Picture a tyrosine on a beta strand, sharing a surface with valines, a phenylalanine and scattered acidic side chains. This is the site on our target, a DUF4288 domain-containing protein from the Terrabacteria group.

Here is the target: MTVVWNRYVAVLVYEATSDAPRRRPLYEETFVLVRAASAEQAGRKATRYGRAQETSYRNETGETIRLVLRHVVDVSPVLDDSVRGGHPGEDVVEVYARHFRNYDAYRRFEPLLSDHRAR

And here is our starting minibinder, 77 residues long: RREEVERLINEIRRNFAGGRDSVAKALGPDIFVYVRKLRDGRYLLIAIDIGEIPPKARRRVFDDLDSLFSFLRRVLS

Predicted complex (target, then binder):
């Protein structure tokens, strides 16, 4: 018997900072598929997933790197999901990510975050 | 593939007519399409192809859905 479930896509933005002076942060935009019964539950699962990825570590040059979740910038239903990835029991599967350094341009001109924040 | 794209387009159109602000749908195992109606009335398309190496995303903003649908027909068919 196959269990029918709903999926959502969530867009997360992380920030990786260094304690080195004048080092610019690195940002990551990640698209994840989330198993959830509602958009509200999907948002909570996406936030929990993103916070679980937060970490700190020392890199090879002795810098302390801190990765934090900055935004869950969108959560949308997936109407019919045949994309490969994830197994039964996995609530969140990453499908795409990209990195960038110009956060101000992202915030001002990329439609997902700018539309979200303008509310 | 063309019939699948037309089905995708009709599902997107129906869901926006039904009051949704965004919708996403897979097209086969490798393509993921995300469409959002922006507050200024324009439409954002993000199409992700995880079958390519490396994975590739197309991001475009359109003034209306018909322009977005024409793009989908051209690039996904």
């Amino acid at each position: 018997m196959t269990v029918v479930w709903n999926r959502y896509v969530a867009v997360l933005v992380y920030e990786a900072t260094s304690d080195a002076p004048r080092r610019r942060p690195l940002y990551e935009e990640t698209f994840v598929l989330v198993r959830a019964a509602s958009a509200e539950q999907a948002g909570r699962k996406a936030t929990r997933y993103g916070r679980a990825q937060e970490t700190s570590y020392r890199n090879e040059t002795g810098e302390t790197i801190r990765l934090v979740l900055r935004h869950v910038v969108d959560v949308s239903p997936v109407l019919d999901d045949s994309v490969r990835g994830g197994h039964p029991g996995e609530d969140v599967v990453e499908v795409y990510a990209r990195h960038f350094r110009n956060y101000d341009a992202y915030r001002r001109f990329e439609p997902l975050l700018s539309d979200h924040r303008a509310r | 593939r063309r019939e699948e794209v037309e089905r995708l387009i009709n599902e997107i159109r129906r869901n926006f007519a039904g009051g949704r602000d965004s919708v996403a749908k897979a097209l086969g195992p490798d393509i993921f399409v995300y469409v959002r109606k922006l507050r200024d009335g324009r439409y954002l398309l993000i199409a992700i192809d995880i079958g390519e190496i490396p994975p590739k995303a197309r991001r475009r903003v359109f003034d209306d859905l018909d322009s977005l649908f024409s793009f989908l027909r051209r690039v996904l068919s």

Every structure, and every gain, loss or tie, is computed rather than measured. Each variant builds on the best design so far, and only improvements carry forward.

## R59K

Following R59K, the binder is predicted to bind far less tightly. Its arginine, on strand 4, forms salt bridges with target E29 and E110; with lysine, no reliable pose emerges. The charge is unchanged, so arginine's reach and broad hydrogen-bonding head probably matter.

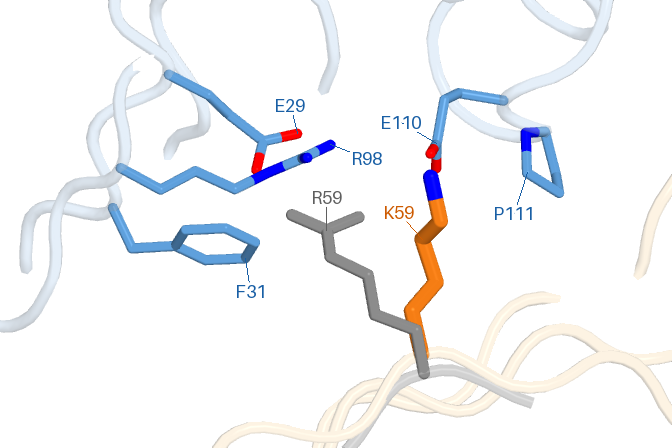
R59K on the earlier pose, with the old side chain gray, the new one orange, and target E29, R98 and E110 blue. Dashes in these pictures mark polar contacts in a single prediction; a bond that most other predictions lack is treated as absent in the text.

## I50M and P55L

With I50M and P55L, the binder likely ranks far below the start. Both are loop positions: I50 grazes target V83, R84 and V95, while P55 rests against target Y96. The variant has no dependable placement, and we cannot tell which replacement is responsible.

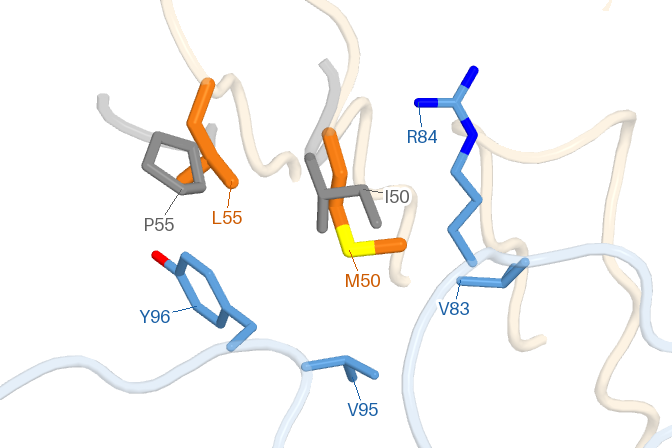
I50M and P55L on the earlier pose, beside target V83, R84, V95 and Y96.

## P29I

Introducing P29I sharply lowers predicted affinity and leaves the pose uncertain. This loop proline makes a backbone hydrogen bond with target R84. Isoleucine could make it too, so perhaps what goes missing is the loop shape that proline imposes.

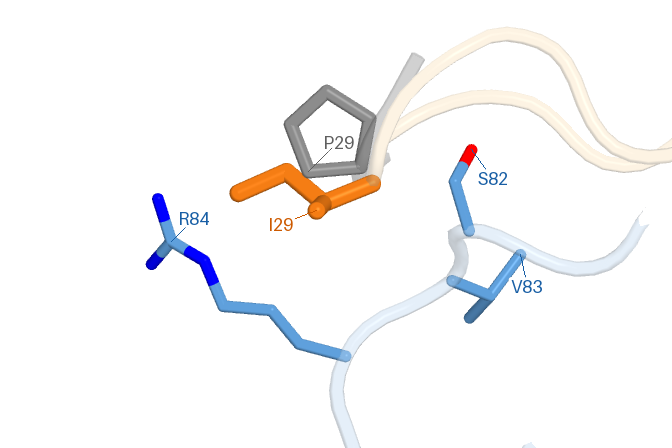
P29I on the earlier pose, near target S82, V83 and R84.

## Y34H

For the Y34H variant, modelled binding is far worse, with no settled pose. On binder strand 2, the tyrosine lies against target V9, D74, S76 and L112 and hydrogen-bonds to D74. Histidine, shorter and more polar, probably cannot do both jobs.

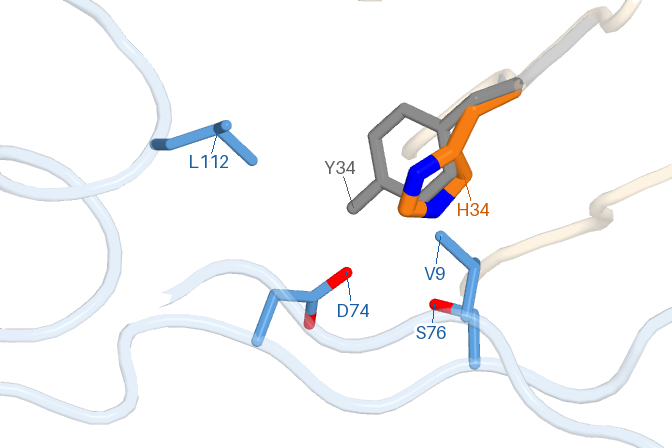
Y34H on the earlier pose, among target V9, D74, S76 and L112.

## K25Q

Following K25Q, we expect tighter binding. This strand 1 position gives up its salt bridge to target D80, but glutamine touches both L79 and D80. Next door, binder A26 gains a backbone hydrogen bond to target L79, although binder V23 and L38 lose some packing. Better strand pairing may outweigh the lost charge pair. We keep K25Q.

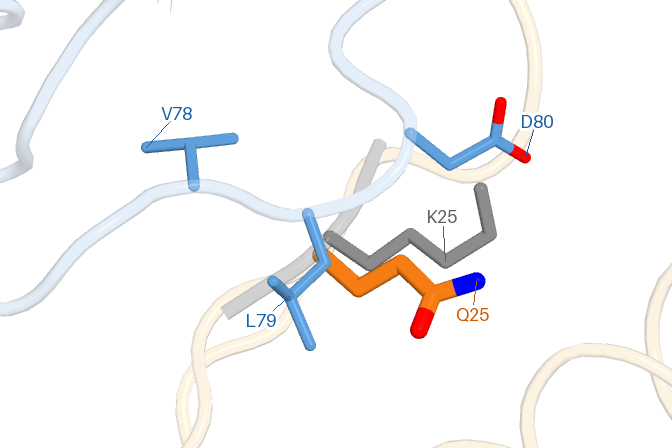
K25Q beside target V78, L79 and D80.

## R36E

With R36E, the predicted ranking falls far below the best design so far, and the binder cannot be placed reliably. The strand 2 arginine pairs with target D74 and D115 and leans on L112. Glutamate presumably turns that attraction into repulsion.

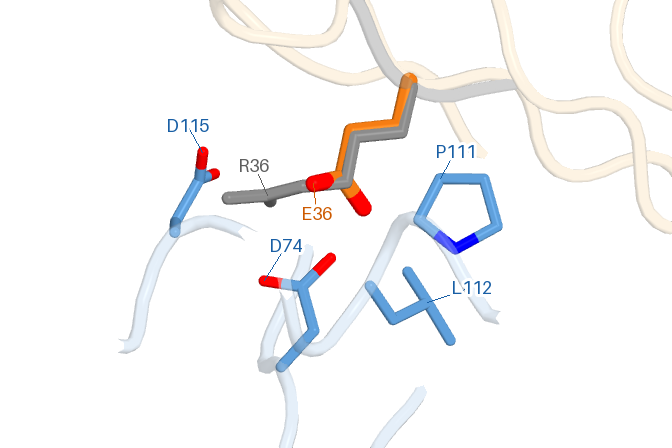
R36E on the earlier pose, with target D74, L112 and D115.

## R20W

Introducing R20W greatly lowers computed affinity, leaving no convincing pose. Yet this loop arginine only brushes target P77, so the contacts don't explain the loss.

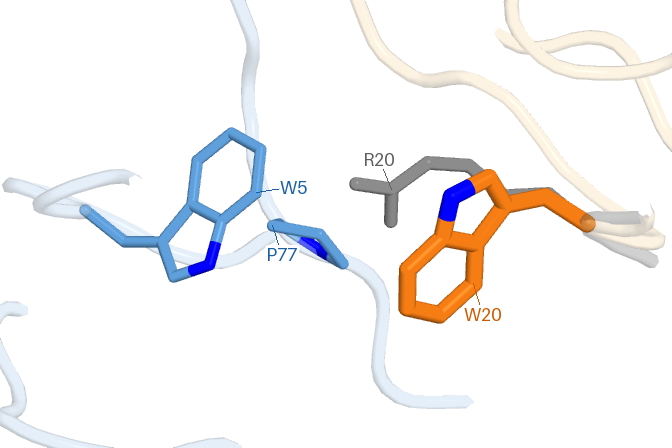
R20W on the earlier pose, near target W5 and P77.

## R20V and P55W

For the variant with R20V and P55W, predicted binding is far worse and the pose unresolved. At this stage, binder R20 skims target P77, and binder P55 skims target V95 and Y96. Losing proline may disturb its loop, but we cannot separate the replacements.

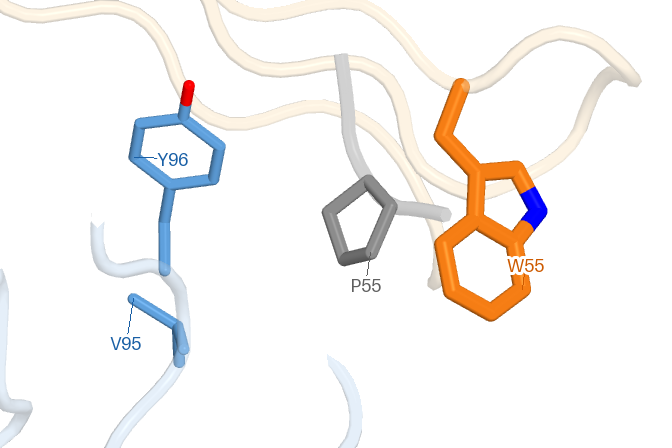
P55W on the earlier pose, beside target V95 and Y96.

## A57L

Following A57L, the binder is expected to hold far less tightly. The small alanine on strand 4 sits against target Y96. Leucine yields no trustworthy pose, perhaps because there is no room for it.

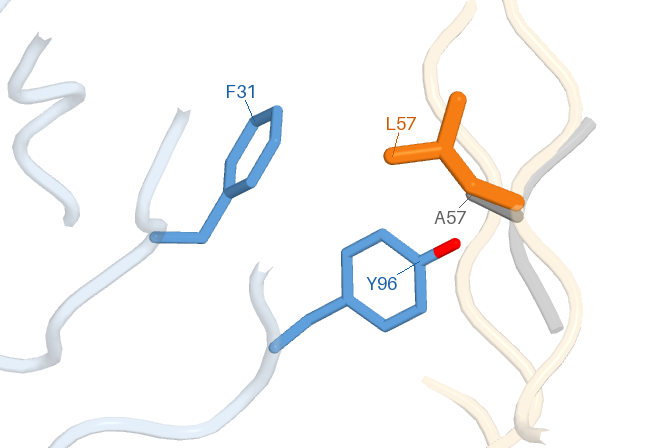
A57L with target F31 and Y96.

## R20K and P55N

With R20K and P55N, the binder likely ranks far below the best design so far, again without a clear pose. The faint original contacts, with target P77 and with V95 and Y96 respectively, explain little. Lysine keeps the charge while asparagine frees the backbone, but either could be responsible.

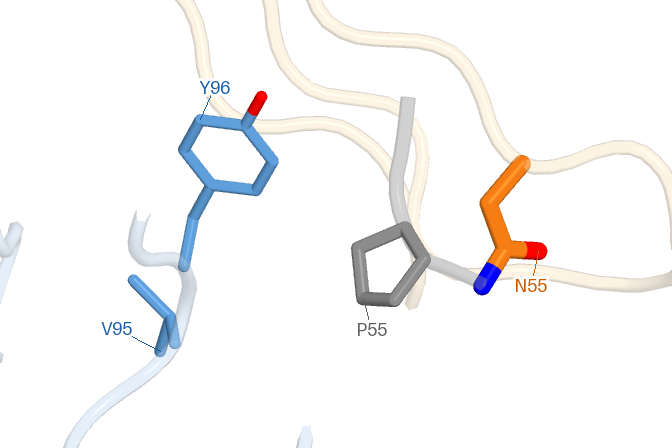
P55N on the earlier pose, beside target V95 and Y96.

## Y34G

Introducing Y34G cuts predicted affinity steeply, and no firm placement remains. Glycine has nothing to replace the ring's packing against target V9, D74 and L112, or the hydroxyl's bond to D74. It may also loosen the binder's strand.

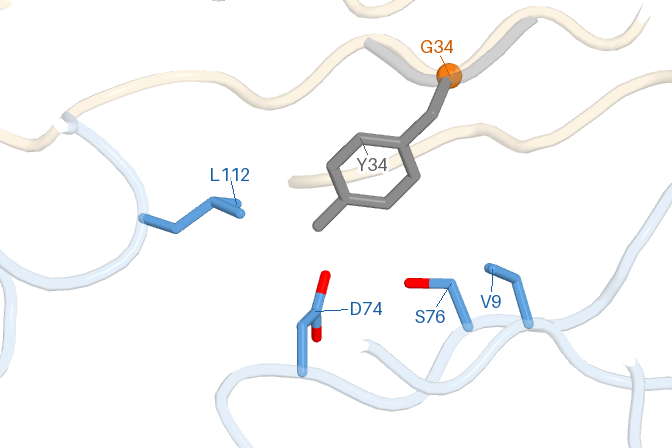
Y34G on the earlier pose, among target V9, D74, S76 and L112.

## A26F

For the A26F variant, the modelled interface binds far better. The strand 1 alanine touches target D81 and V83 and bonds to the backbone of L79. Phenylalanine instead reaches target R7, L33 and V78.

Notice the price. Binder G28 and P29 lose their hydrogen bonds to target S82 and R84, binder Q25 leaves target D80, and binder E11 comes near that like-charged aspartate. Burying a ring against a largely hydrophobic patch seems to more than repay it. We carry A26F forward with K25Q.

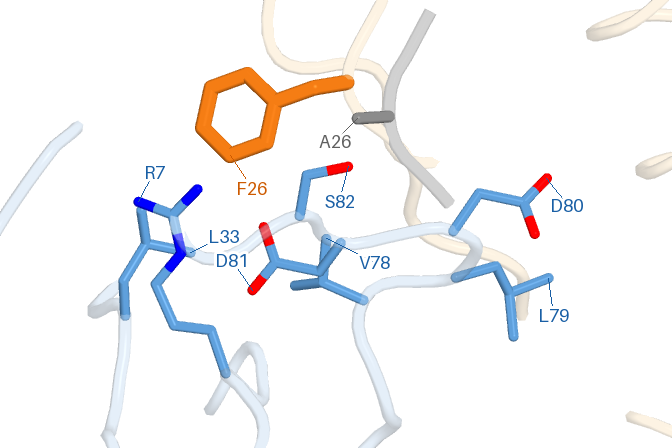
A26F with target R7, L33, V78, L79 and D81.

## F32H and D40E

Following F32H and D40E, binding is predicted to be far weaker, with no credible pose. F32, on binder strand 2, covers target V9 and L33, while the binder's loop residue D40 meets target F109. A polar histidine may suit that greasy patch poorly, though D40E could also contribute.

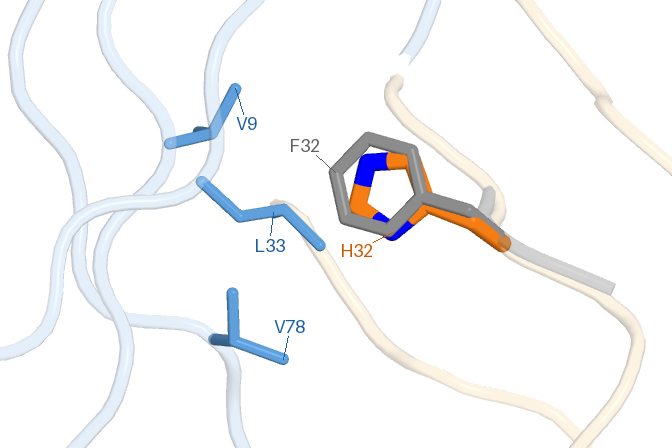
F32H on the earlier pose, near target V9, L33 and V78.

## S22N

With S22N, the computed ranking drops far below the best design so far. The strand 1 serine hydrogen-bonds to target D74 and S76. Asparagine keeps those bonds, adds another to the backbone of V75 and presses against S76. But the pose shifts, rearranging contacts along strand 1. The longer side chain may gain its local contacts at the expense of the overall fit.

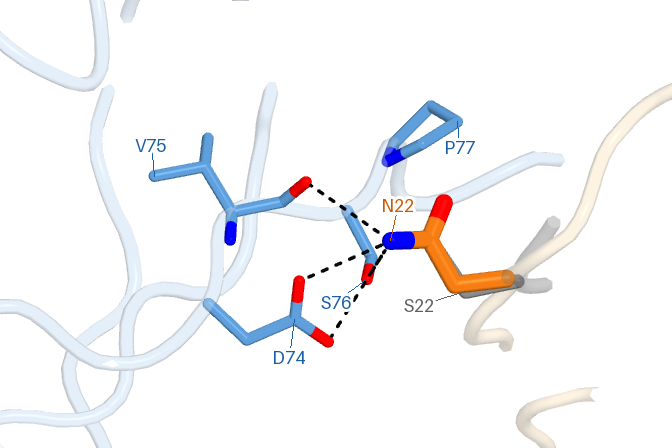
S22N, with the old binder laid onto the new pose, beside target D74, V75 and S76.

## D21K and Q25A

Introducing D21K and Q25A raises predicted affinity. The loop aspartate hardly reaches target L112, whereas lysine lies against L113. Alanine largely gives up glutamine's contact with target L79, which binder V23 now touches again. Lysine's long hydrocarbon stem may help, but neither replacement can take sole credit. We keep both.

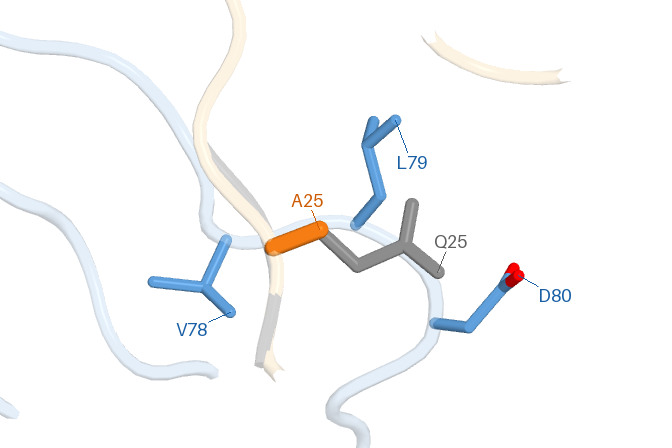
Q25A beside target V78, L79 and D80.

## Y34S

For the Y34S variant, computed binding is far worse and the placement doubtful. The tyrosine now contacts target V9 and F31 while still bonding to D74. Serine offers a hydroxyl, but apparently that is little use without the ring's reach and surface.

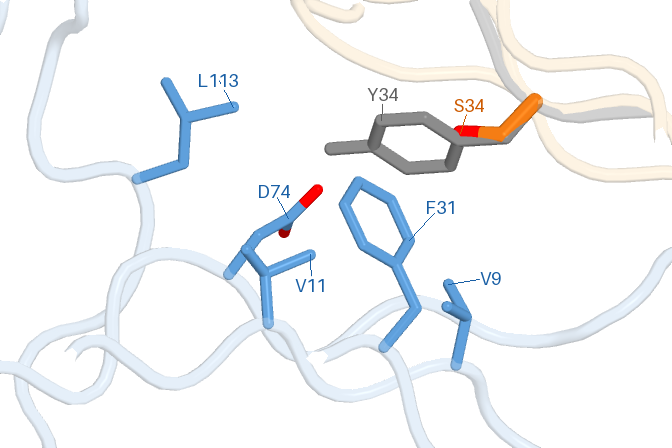
Y34S on the earlier pose, among target V9, F31 and D74.

## F32V

Following F32V, the binder is expected to bind about as tightly as the best design so far. Valine keeps the contact with target L33 and loses V9, while binder Y34 gains packing against target V11 and D74, possibly compensating. We retain phenylalanine.

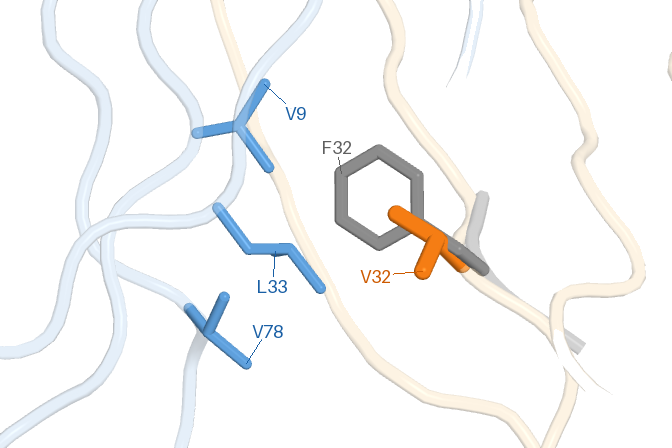
F32V with target V9, L33 and V78.

## What the target asks for

The best design overall carries D21K, K25A and A26F. It is predicted to bind far better than the start, with a confidently modelled interface.

Here is its sequence: RREEVERLINEIRRNFAGGRKSVAAFLGPDIFVYVRKLRDGRYLLIAIDIGEIPPKARRRVFDDLDSLFSFLRRVLS

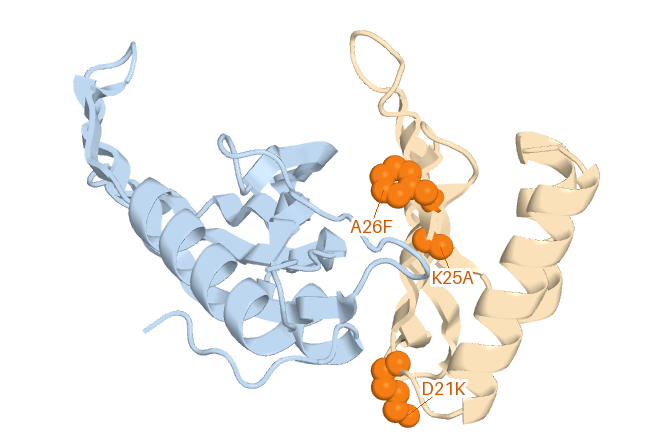
The final complex, target pale blue and binder pale orange, with the D21K, K25A and A26F side chains as orange spheres.

So what do the predictions favor? On binder strand 1, they favor a large aromatic at 26, facing target R7, L33 and V78, and a small serine at 22, bonding to target D74 and S76. Position 25 needs no salt bridge, and alanine there does well together with lysine at 21.

On strand 2, they favor tyrosine at 34, combining packing with a hydrogen bond to target D74, and a hydrophobic residue at 32, either phenylalanine or valine. Arginines at binder 36 and 59 answer the target's acids: in the final model, R36 pairs with E29 and E110, and R59 with E110. And around our opening tyrosine, target Y96, sit binder I46, I48, A57 and R59, with alanine preferred over leucine at 57.

The predictions argue against shrinking binder Y34, lengthening S22, reversing the charge of R36 or trading R59 for lysine. They also urge care in the binder's loops, where every variant replacing R20, P29 or P55 fares far worse, although P55 never changes alone. A light contact does not mean a position is free to change.